The target was a bacterial toxin of the BrnT family: MPYSYIFSWDSNKAIINERKHKVTFEIASQVFKDPNALTIFDDENSVDEERWITLGRVKPKGLLLVIHTYLEYNAEQSLIRIISARKATKRETNDYQGDLR

The starting binder was a nanobody (VHH), numbered sequentially: EVQLVESGGGVVQPGGSLRLSCAASGFTLSTGINYWYRQAAGIERELIASIYVRGYTGYVDSVKGRFTISRDNSENTMYLQMNSLRAEDTGLYYCAKLDLKDHGRFNLPIRTYYWGQGTLVTVSS

Co-folded model of the target and the binder:
Amino acid sequence: MPYSYIFSWDSNKAIINERKHKVTFEIASQVFKDPNALTIFDDENSVDEERWITLGRVKPKGLLLVIHTYLEYNAEQSLIRIISARKATKRETNDYQGDLR
Amino acid sequence: EVQLVESGGGVVQPGGSLRLSCAASGFTLSTGINYWYRQAAGIERELIASIYVRGYTGYVDSVKGRFTISRDNSENTMYLQMNSLRAEDTGLYYCAKLDLKDHGRFNLPIRTYYWGQGTLVTVSS
Repeated sequence: MPYSYIFSWDSNKAIINERKHKVTFEIASQVFKDPNALTIFDDENSVDEERWITLGRVKPKGLLLVIHTYLEYNAEQSLIRIISARKATKRETNDYQGDLR
Repeated sequence: EVQLVESGGGVVQPGGSLRLSCAASGFTLSTGINYWYRQAAGIERELIASIYVRGYTGYVDSVKGRFTISRDNSENTMYLQMNSLRAEDTGLYYCAKLDLKDHGRFNLPIRTYYWGQGTLVTVSS
């Protein structure tokens, strides 16, 4: 079922994240195009909004871990605010590949 | 057998209050995210309130300050306290649970929900 995502982010957080992790939020948003992406509810940080962790493959950066919100806007659109993004660790890469089996 | 059963709907005057209940059987509400949705005639279903695994809550702007979602884990029941009701609050109210156990190969648009049958709320003069 194809959804249309509307992405947003805090511009200051995007700058800090790129400096620290060498990943832009523009690139990070492409994890949601990976049909094999893994998404886990971020229970510890879901306080006043629904937060998730998505692990997905993006060219040319490879496998990224993205922390984001999720809000179903309607049956065809969802709002996603990107909070942070980084390259996956070796352990996370193994989890991604093992889950595909 | 997994069930969500809503109750507490009815007819109320503008400015009035109602308390909706959602009793779960066959699973535990607190192992996933619980929601209240509503649907007015001719409109798509809309999310109005969420309660997370740890008990924190979220609301859409149109109900903030008027509606309160809560959950009693010992009774496996979720509630929606609705105050200062308006005509535009009229609709069919559904409770739902997102099952977090189905997140293995989860693609974000493929979310598995359990739904109740709905309870009707009518706000009329």

None of these binders was made or assayed; all structures and effects on binding are predictions.

The first design carried Y52N/V53I in CDR2. Binder Y52 had lain against target F41, S46, E49 and E50, hydrogen-bonding to the E50 backbone, and V53 had touched target D43. Predicted binding was greatly reduced, and the starting binder remained the incumbent. No reliable pose was obtained. Asparagine probably could not cover the surface that the tyrosine ring had, although the two edits were not separated.

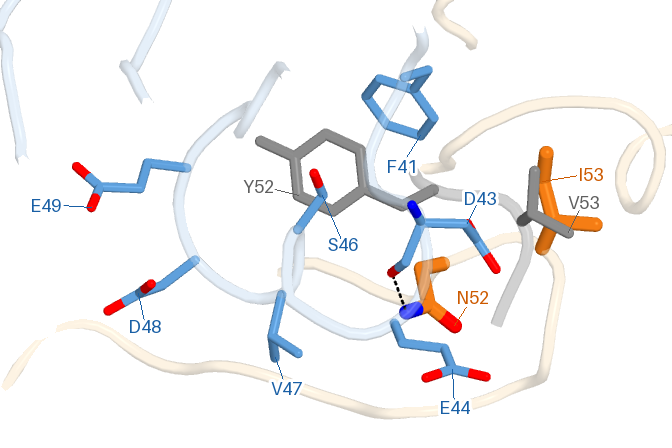
Y52N/V53I near target F41, D43, S46 and E49, with old side chains in gray, new ones in orange and target residues in blue. Dashes in these pictures mark polar contacts in a single prediction; the text counts only contacts that most of the models share.

V53P/P109M changed the valine beside target D43 and a CDR3 proline that rested on target Y3 and Y5. The pair was predicted to be beneficial and became the incumbent. P53 reached target F41 as well as D43, while M109 kept both tyrosine contacts and added a backbone hydrogen bond to Y5. Framework Y37 also gained a hydrogen bond to target E72. Proline may have steadied CDR2 against the aromatic ring, and methionine has a backbone NH that proline lacks; either could have contributed.

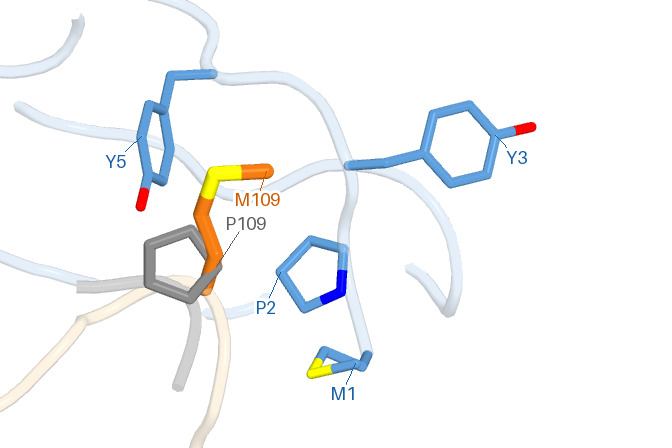
P109M beside target M1, P2, Y3 and Y5.

In T57E/F106V, the CDR2 threonine had only grazed target V47 and D48, and the CDR3 phenylalanine had leaned on target W52. Predicted binding was essentially unchanged, and neither edit was kept. E57 stayed peripheral, V106 made a backbone hydrogen bond to target T39, and binder R105 formed a salt bridge with target D99. These polar contacts may have offset the lost ring packing.

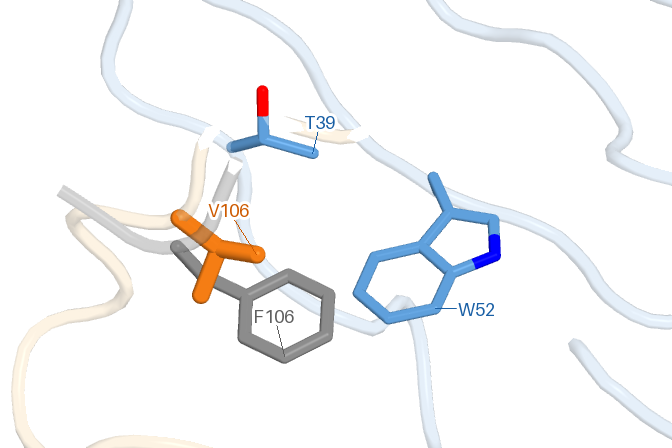
F106V with target T39 and W52.

Y35N/F106T replaced a tyrosine hydrogen-bonded to target E50, together with the phenylalanine on target W52. The combination was predicted to be strongly deleterious and was dropped. N35 had no stable contact, T106 only brushed target D34, P35 and A37, and the bond from binder Y37 to target E72 disappeared. Asparagine was probably too short to reach E50, though the loss of either ring could have mattered.

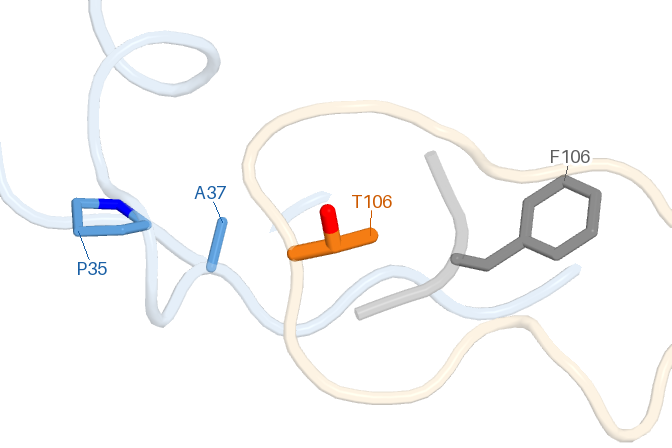
F106T near target P35 and A37, with the old binder laid onto the new pose.

T57R/R111F altered the threonine near target V47 and D48 and a CDR3 arginine that formed a salt bridge with target E50 and lay against target Y70. Predicted binding was sharply reduced, so the incumbent stood. The complex could not be placed with confidence. A rigid, uncharged ring may have been a poor substitute for arginine beside E50, but T57R could also have been responsible.

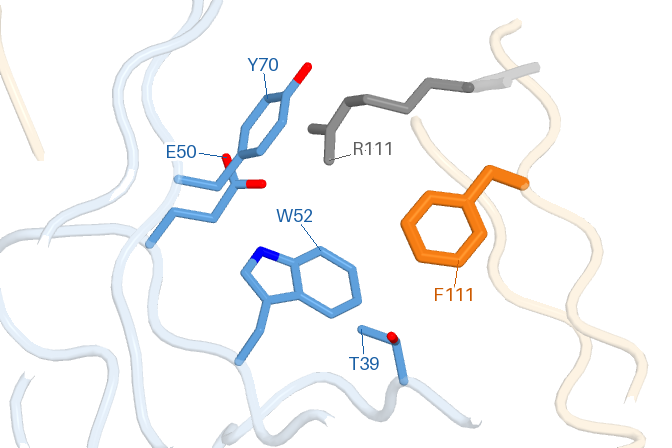
R111F laid onto the earlier design's pose, with target T39, E50, W52 and Y70.

P53R/L100F involved two neighbours of target F41: P53, which also touched target D43, and CDR3 L100, which also touched target W52. Predicted binding was reduced, and the edits were discarded. In a shifted pose, R53 formed a salt bridge with D43, F100 kept only F41, and binder Y52 lost target F41 and S46. The larger side chains seemed to disturb more packing than the new charge pair could repay.

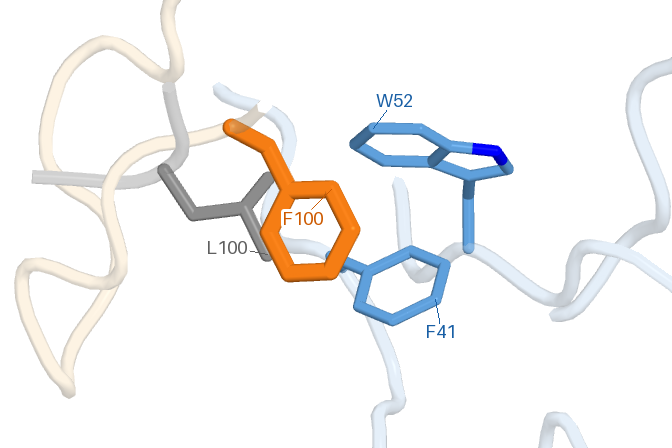
L100F with target F41 and W52.

P53Y/L108V changed the same proline and a CDR3 leucine nestled among target F32, T39, W52 and Y70. This design was predicted to be highly deleterious and was not retained. With no dependable pose, the cause remained uncertain. Tyrosine may have crowded the space at target F41 and D43, and valine may have been too short to fill the largely aromatic site around L108.

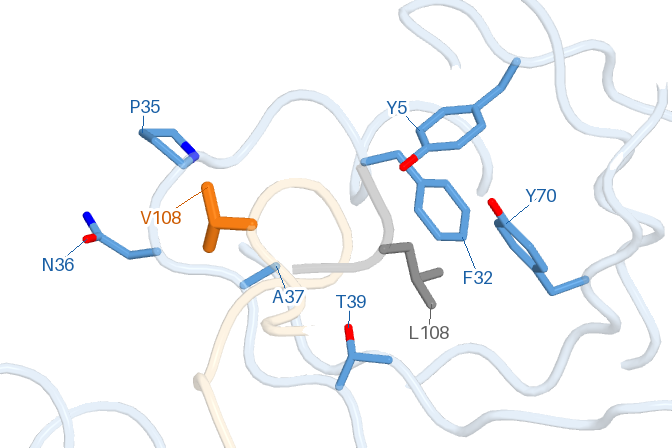
L108V laid onto the earlier design's pose, among target F32, A37, T39 and Y70.

Next came Y35H/I110V. Y35 had supplied a hydrogen bond to target E50, whereas CDR3 I110 had scarcely met target M1. Predicted binding was greatly reduced, leaving the incumbent in place. No convincing pose emerged. Histidine, like asparagine, falls short of the tyrosine hydroxyl, which made Y35H the likelier cause without isolating it.

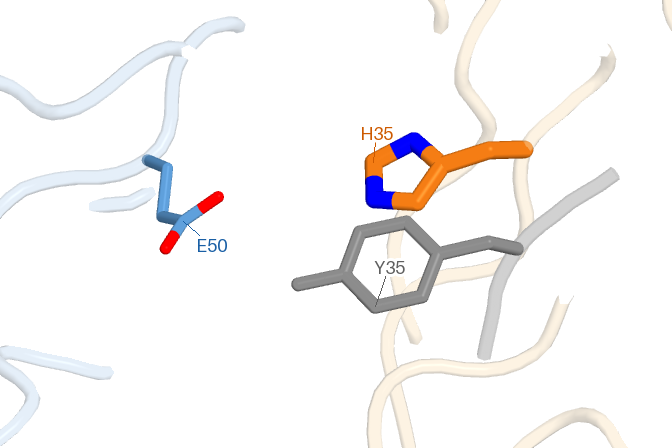
Y35H and target E50.

Y56G/G104S removed a CDR2 ring that rested on target V47 and added a side chain at a CDR3 position skirting target L38, T39 and D99. Predicted binding was improved, and both edits were carried forward. G56 only brushed target S46 and V47, and S104 had no lasting contact. However, the binder's R54 backbone now hydrogen-bonded to target D43, T57 paired backbone to backbone with target V47, and R105 formed a salt bridge with target D99. The benefit was probably indirect, perhaps because CDR2 could settle closer to the target loop.

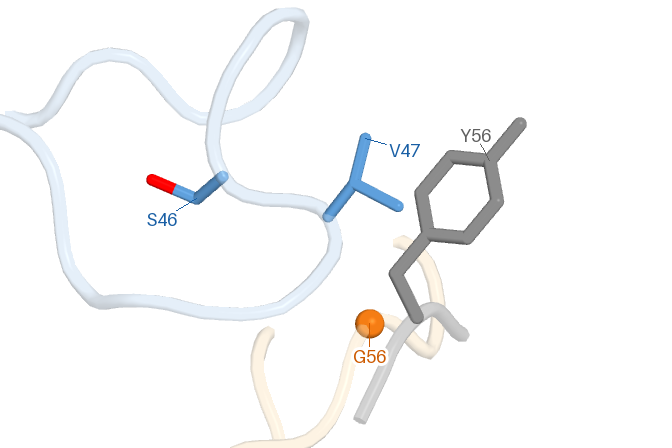
Y56G beside target S46 and V47.

In N107L/R111S, the CDR3 asparagine had lacked a stable partner, while the arginine had engaged target E50 and Y70. The pair was predicted to be strongly deleterious and was set aside. L107 reached target Y3, but S111 made no steady contact, and binder Y37 and R105 lost target E72 and D99, respectively. Serine presumably could not span the gap that the long arginine had crossed.

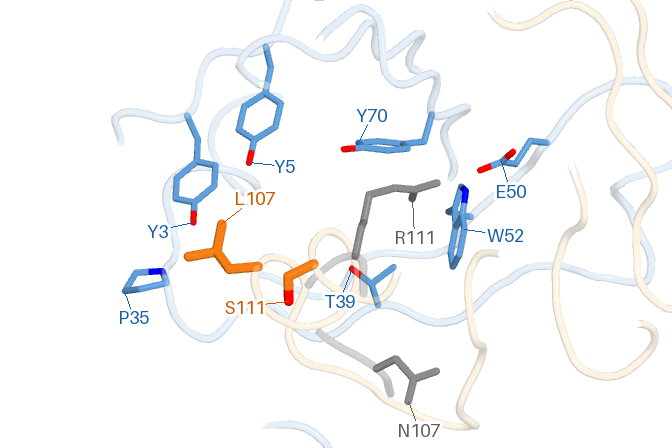
N107L/R111S with target Y3, E50, W52 and Y70.

L98M/H103G changed a CDR3 leucine lying on target W52 and a histidine that had no steady contact in the incumbent. These edits were predicted to be beneficial and were adopted. M98 stayed on W52, and G103 grazed target I40. Binder Y35 gained packing against target E50, while R105 settled on target I40 and switched its salt bridge from D99 to D95. Binder R111 lost its bridge to E50, suggesting that this charge pair was dispensable here. Flexible methionine may have fitted the tryptophan better, or glycine may have let the loop rearrange.

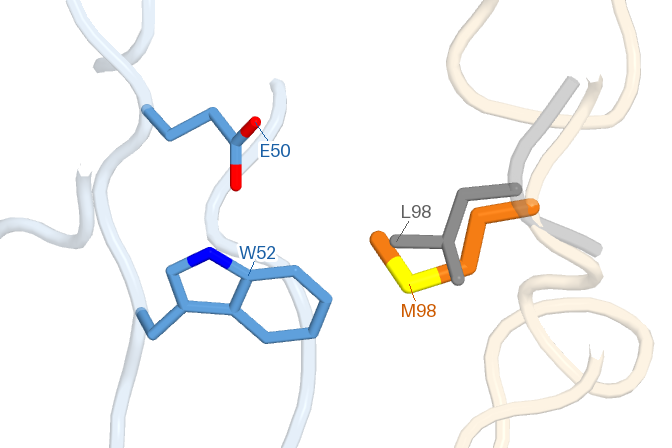
L98M with target E50 and W52.

M109P/T112I restored proline where methionine now touched target P35, and replaced a CDR3 threonine with no stable contact. Predicted binding was much reduced, and the incumbent was kept. P109 met target Y3 and I112 brushed target E72, but binder L108 lost its packing and backbone hydrogen bond with target A37. Proline may have constrained the loop enough to pull its neighbour out of register.

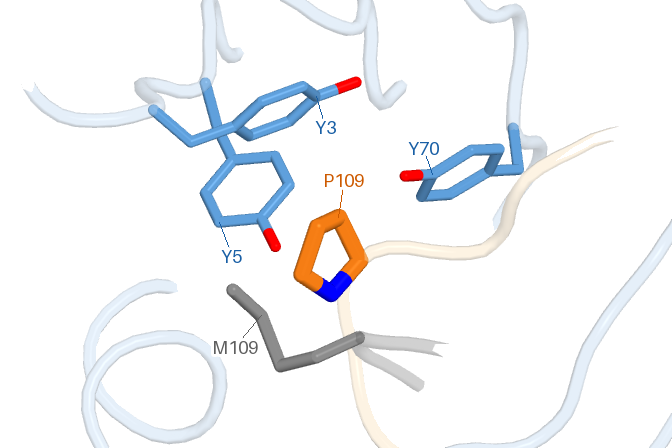
M109P near target Y3, Y5 and Y70, with the old binder laid onto the new pose.

F106V/M109P again replaced the methionine on target P35, along with a phenylalanine that now touched target T39 and W52 and paired with the T39 backbone. The design was predicted to be deleterious and was not adopted. V106 retained only W52, P109 lay on target Y5, and binder N107 lost its hydrogen bond to the P35 backbone. Both designs that restored P109 thus lost a nearby bond to the target backbone, consistent with proline distorting this segment.

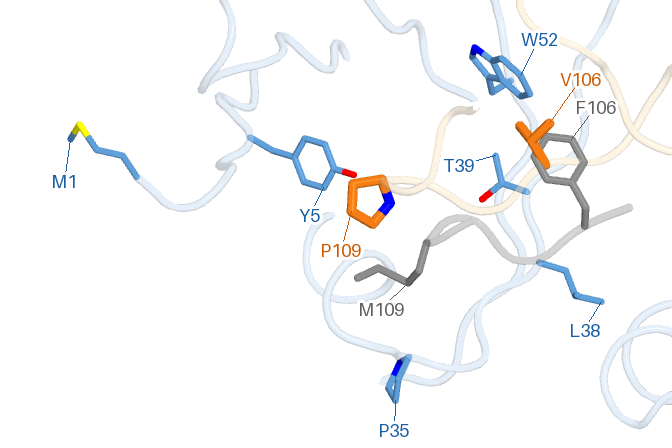
F106V/M109P with target Y5, P35, T39 and W52.

L100M/S104G edited the leucine spanning target F41 and W52 and a serine in light contact with target T39 and I40. Predicted binding was reduced, so neither edit went forward. M100 held W52 but not F41, G104 had no stable partner, and binder R105 left target I40 and D95. Branched leucine may have suited the two rings better, and serine may have helped orient R105.

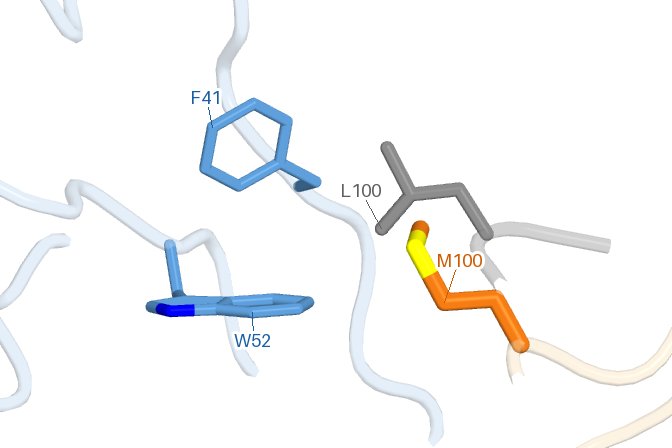
L100M beside target F41 and W52.

S104G/F106V changed that serine again, with the phenylalanine on target T39 and W52. The pair was predicted to be deleterious, and the incumbent stood. G104 gained a backbone pairing with target F41, and V106 kept W52 and the T39 backbone bond but no longer packed against T39. Binder R54 and R105 lost their salt bridges to target D43 and D95, respectively. Because F106V had appeared in a neutral design, S104G was a plausible cause, although the ring may have mattered more in the rearranged loop.

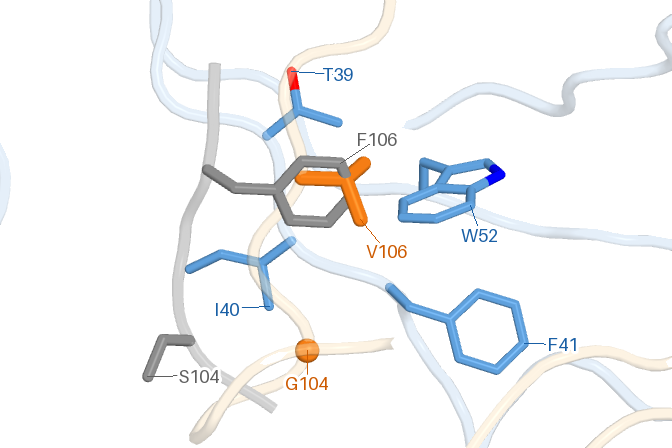
S104G/F106V near target T39, I40, F41 and W52, with the old binder laid onto the new pose.

G56A/L100G added a methyl group at the fringe of target S46 and V47 and removed the side chain bridging target F41 and W52. Predicted binding was greatly reduced, and both edits were dropped. The pose shifted: A56 grazed target E50, G100 had no steady contact, binder I33 lost target F41 and E50, and binder Y35 lost its bond to E50. Uncovering the aromatic patch was the likeliest reason, though alanine may also have hindered CDR2.

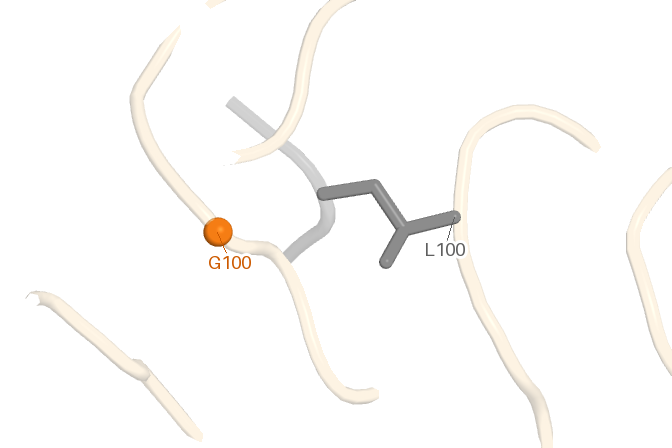
L100G, with the old binder laid onto the new pose.

S50F/R105V replaced a CDR2 serine at the edge of target E50 and the arginine that lay across target L38 and I40 and paired with D95. This combination was predicted to be strongly deleterious and was discarded. No trustworthy pose was available to explain it. Valine could not have kept the salt bridge, and phenylalanine may have crowded E50.

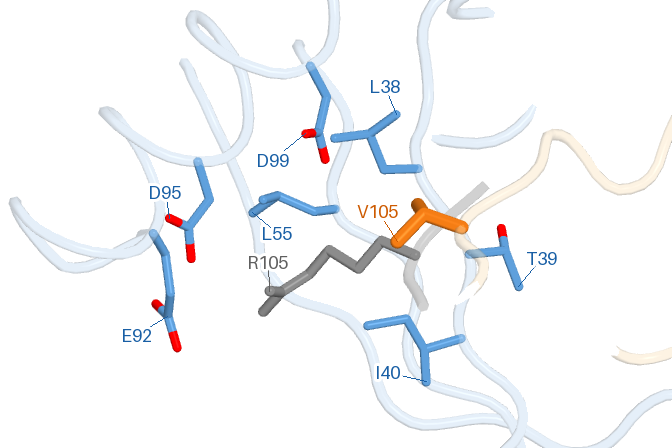
R105V with target L38, I40, D95 and D99.

The best design overall carried V53P/Y56G/L98M/H103G/G104S/P109M. Its interface was modelled with confidence, and its predicted binding was greatly improved over the start.

Its sequence was: EVQLVESGGGVVQPGGSLRLSCAASGFTLSTGINYWYRQAAGIERELIASIYPRGGTGYVDSVKGRFTISRDNSENTMYLQMNSLRAEDTGLYYCAKMDLKDGSRFNLMIRTYYWGQGTLVTVSS

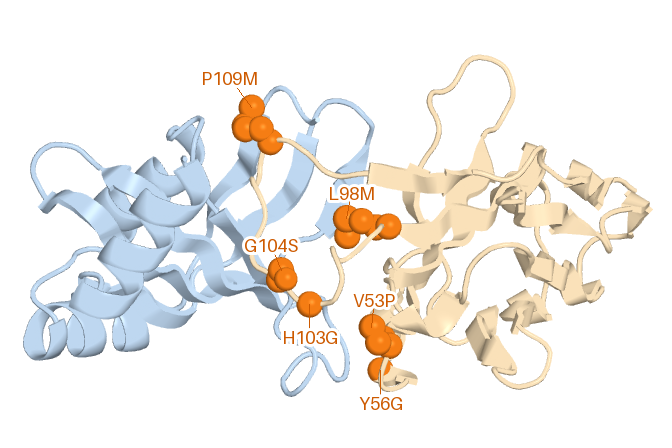
The whole final complex, with the target in pale blue, the binder in pale orange and side chains that differ from the start as orange spheres.

The predictions favored a close hydrophobic fit over target F41 and W52, supplied by binder I33, Y52, P53, M98, L100 and F106, with a compact residue at 53 and leucine at 100. Around this core they favored binder tyrosines at 35 and 37 to reach target E50 and E72, arginines at 54 and 105 for target D43 and D95, and the long R111 side chain against target W52 and Y70. They also favored loops able to pair with the target backbone, through binder T57, F106 and L108 to target V47, T39 and A37, with L108 covering target F32 and small residues at binder 56, 103 and 104. Since edits always came in pairs, individual preferences remained inferences. Within that limit, the predictions argued against bulk at binder 50 or 53, proline at 109, and shorter side chains at 35, 52, 100, 105, 108 or 111.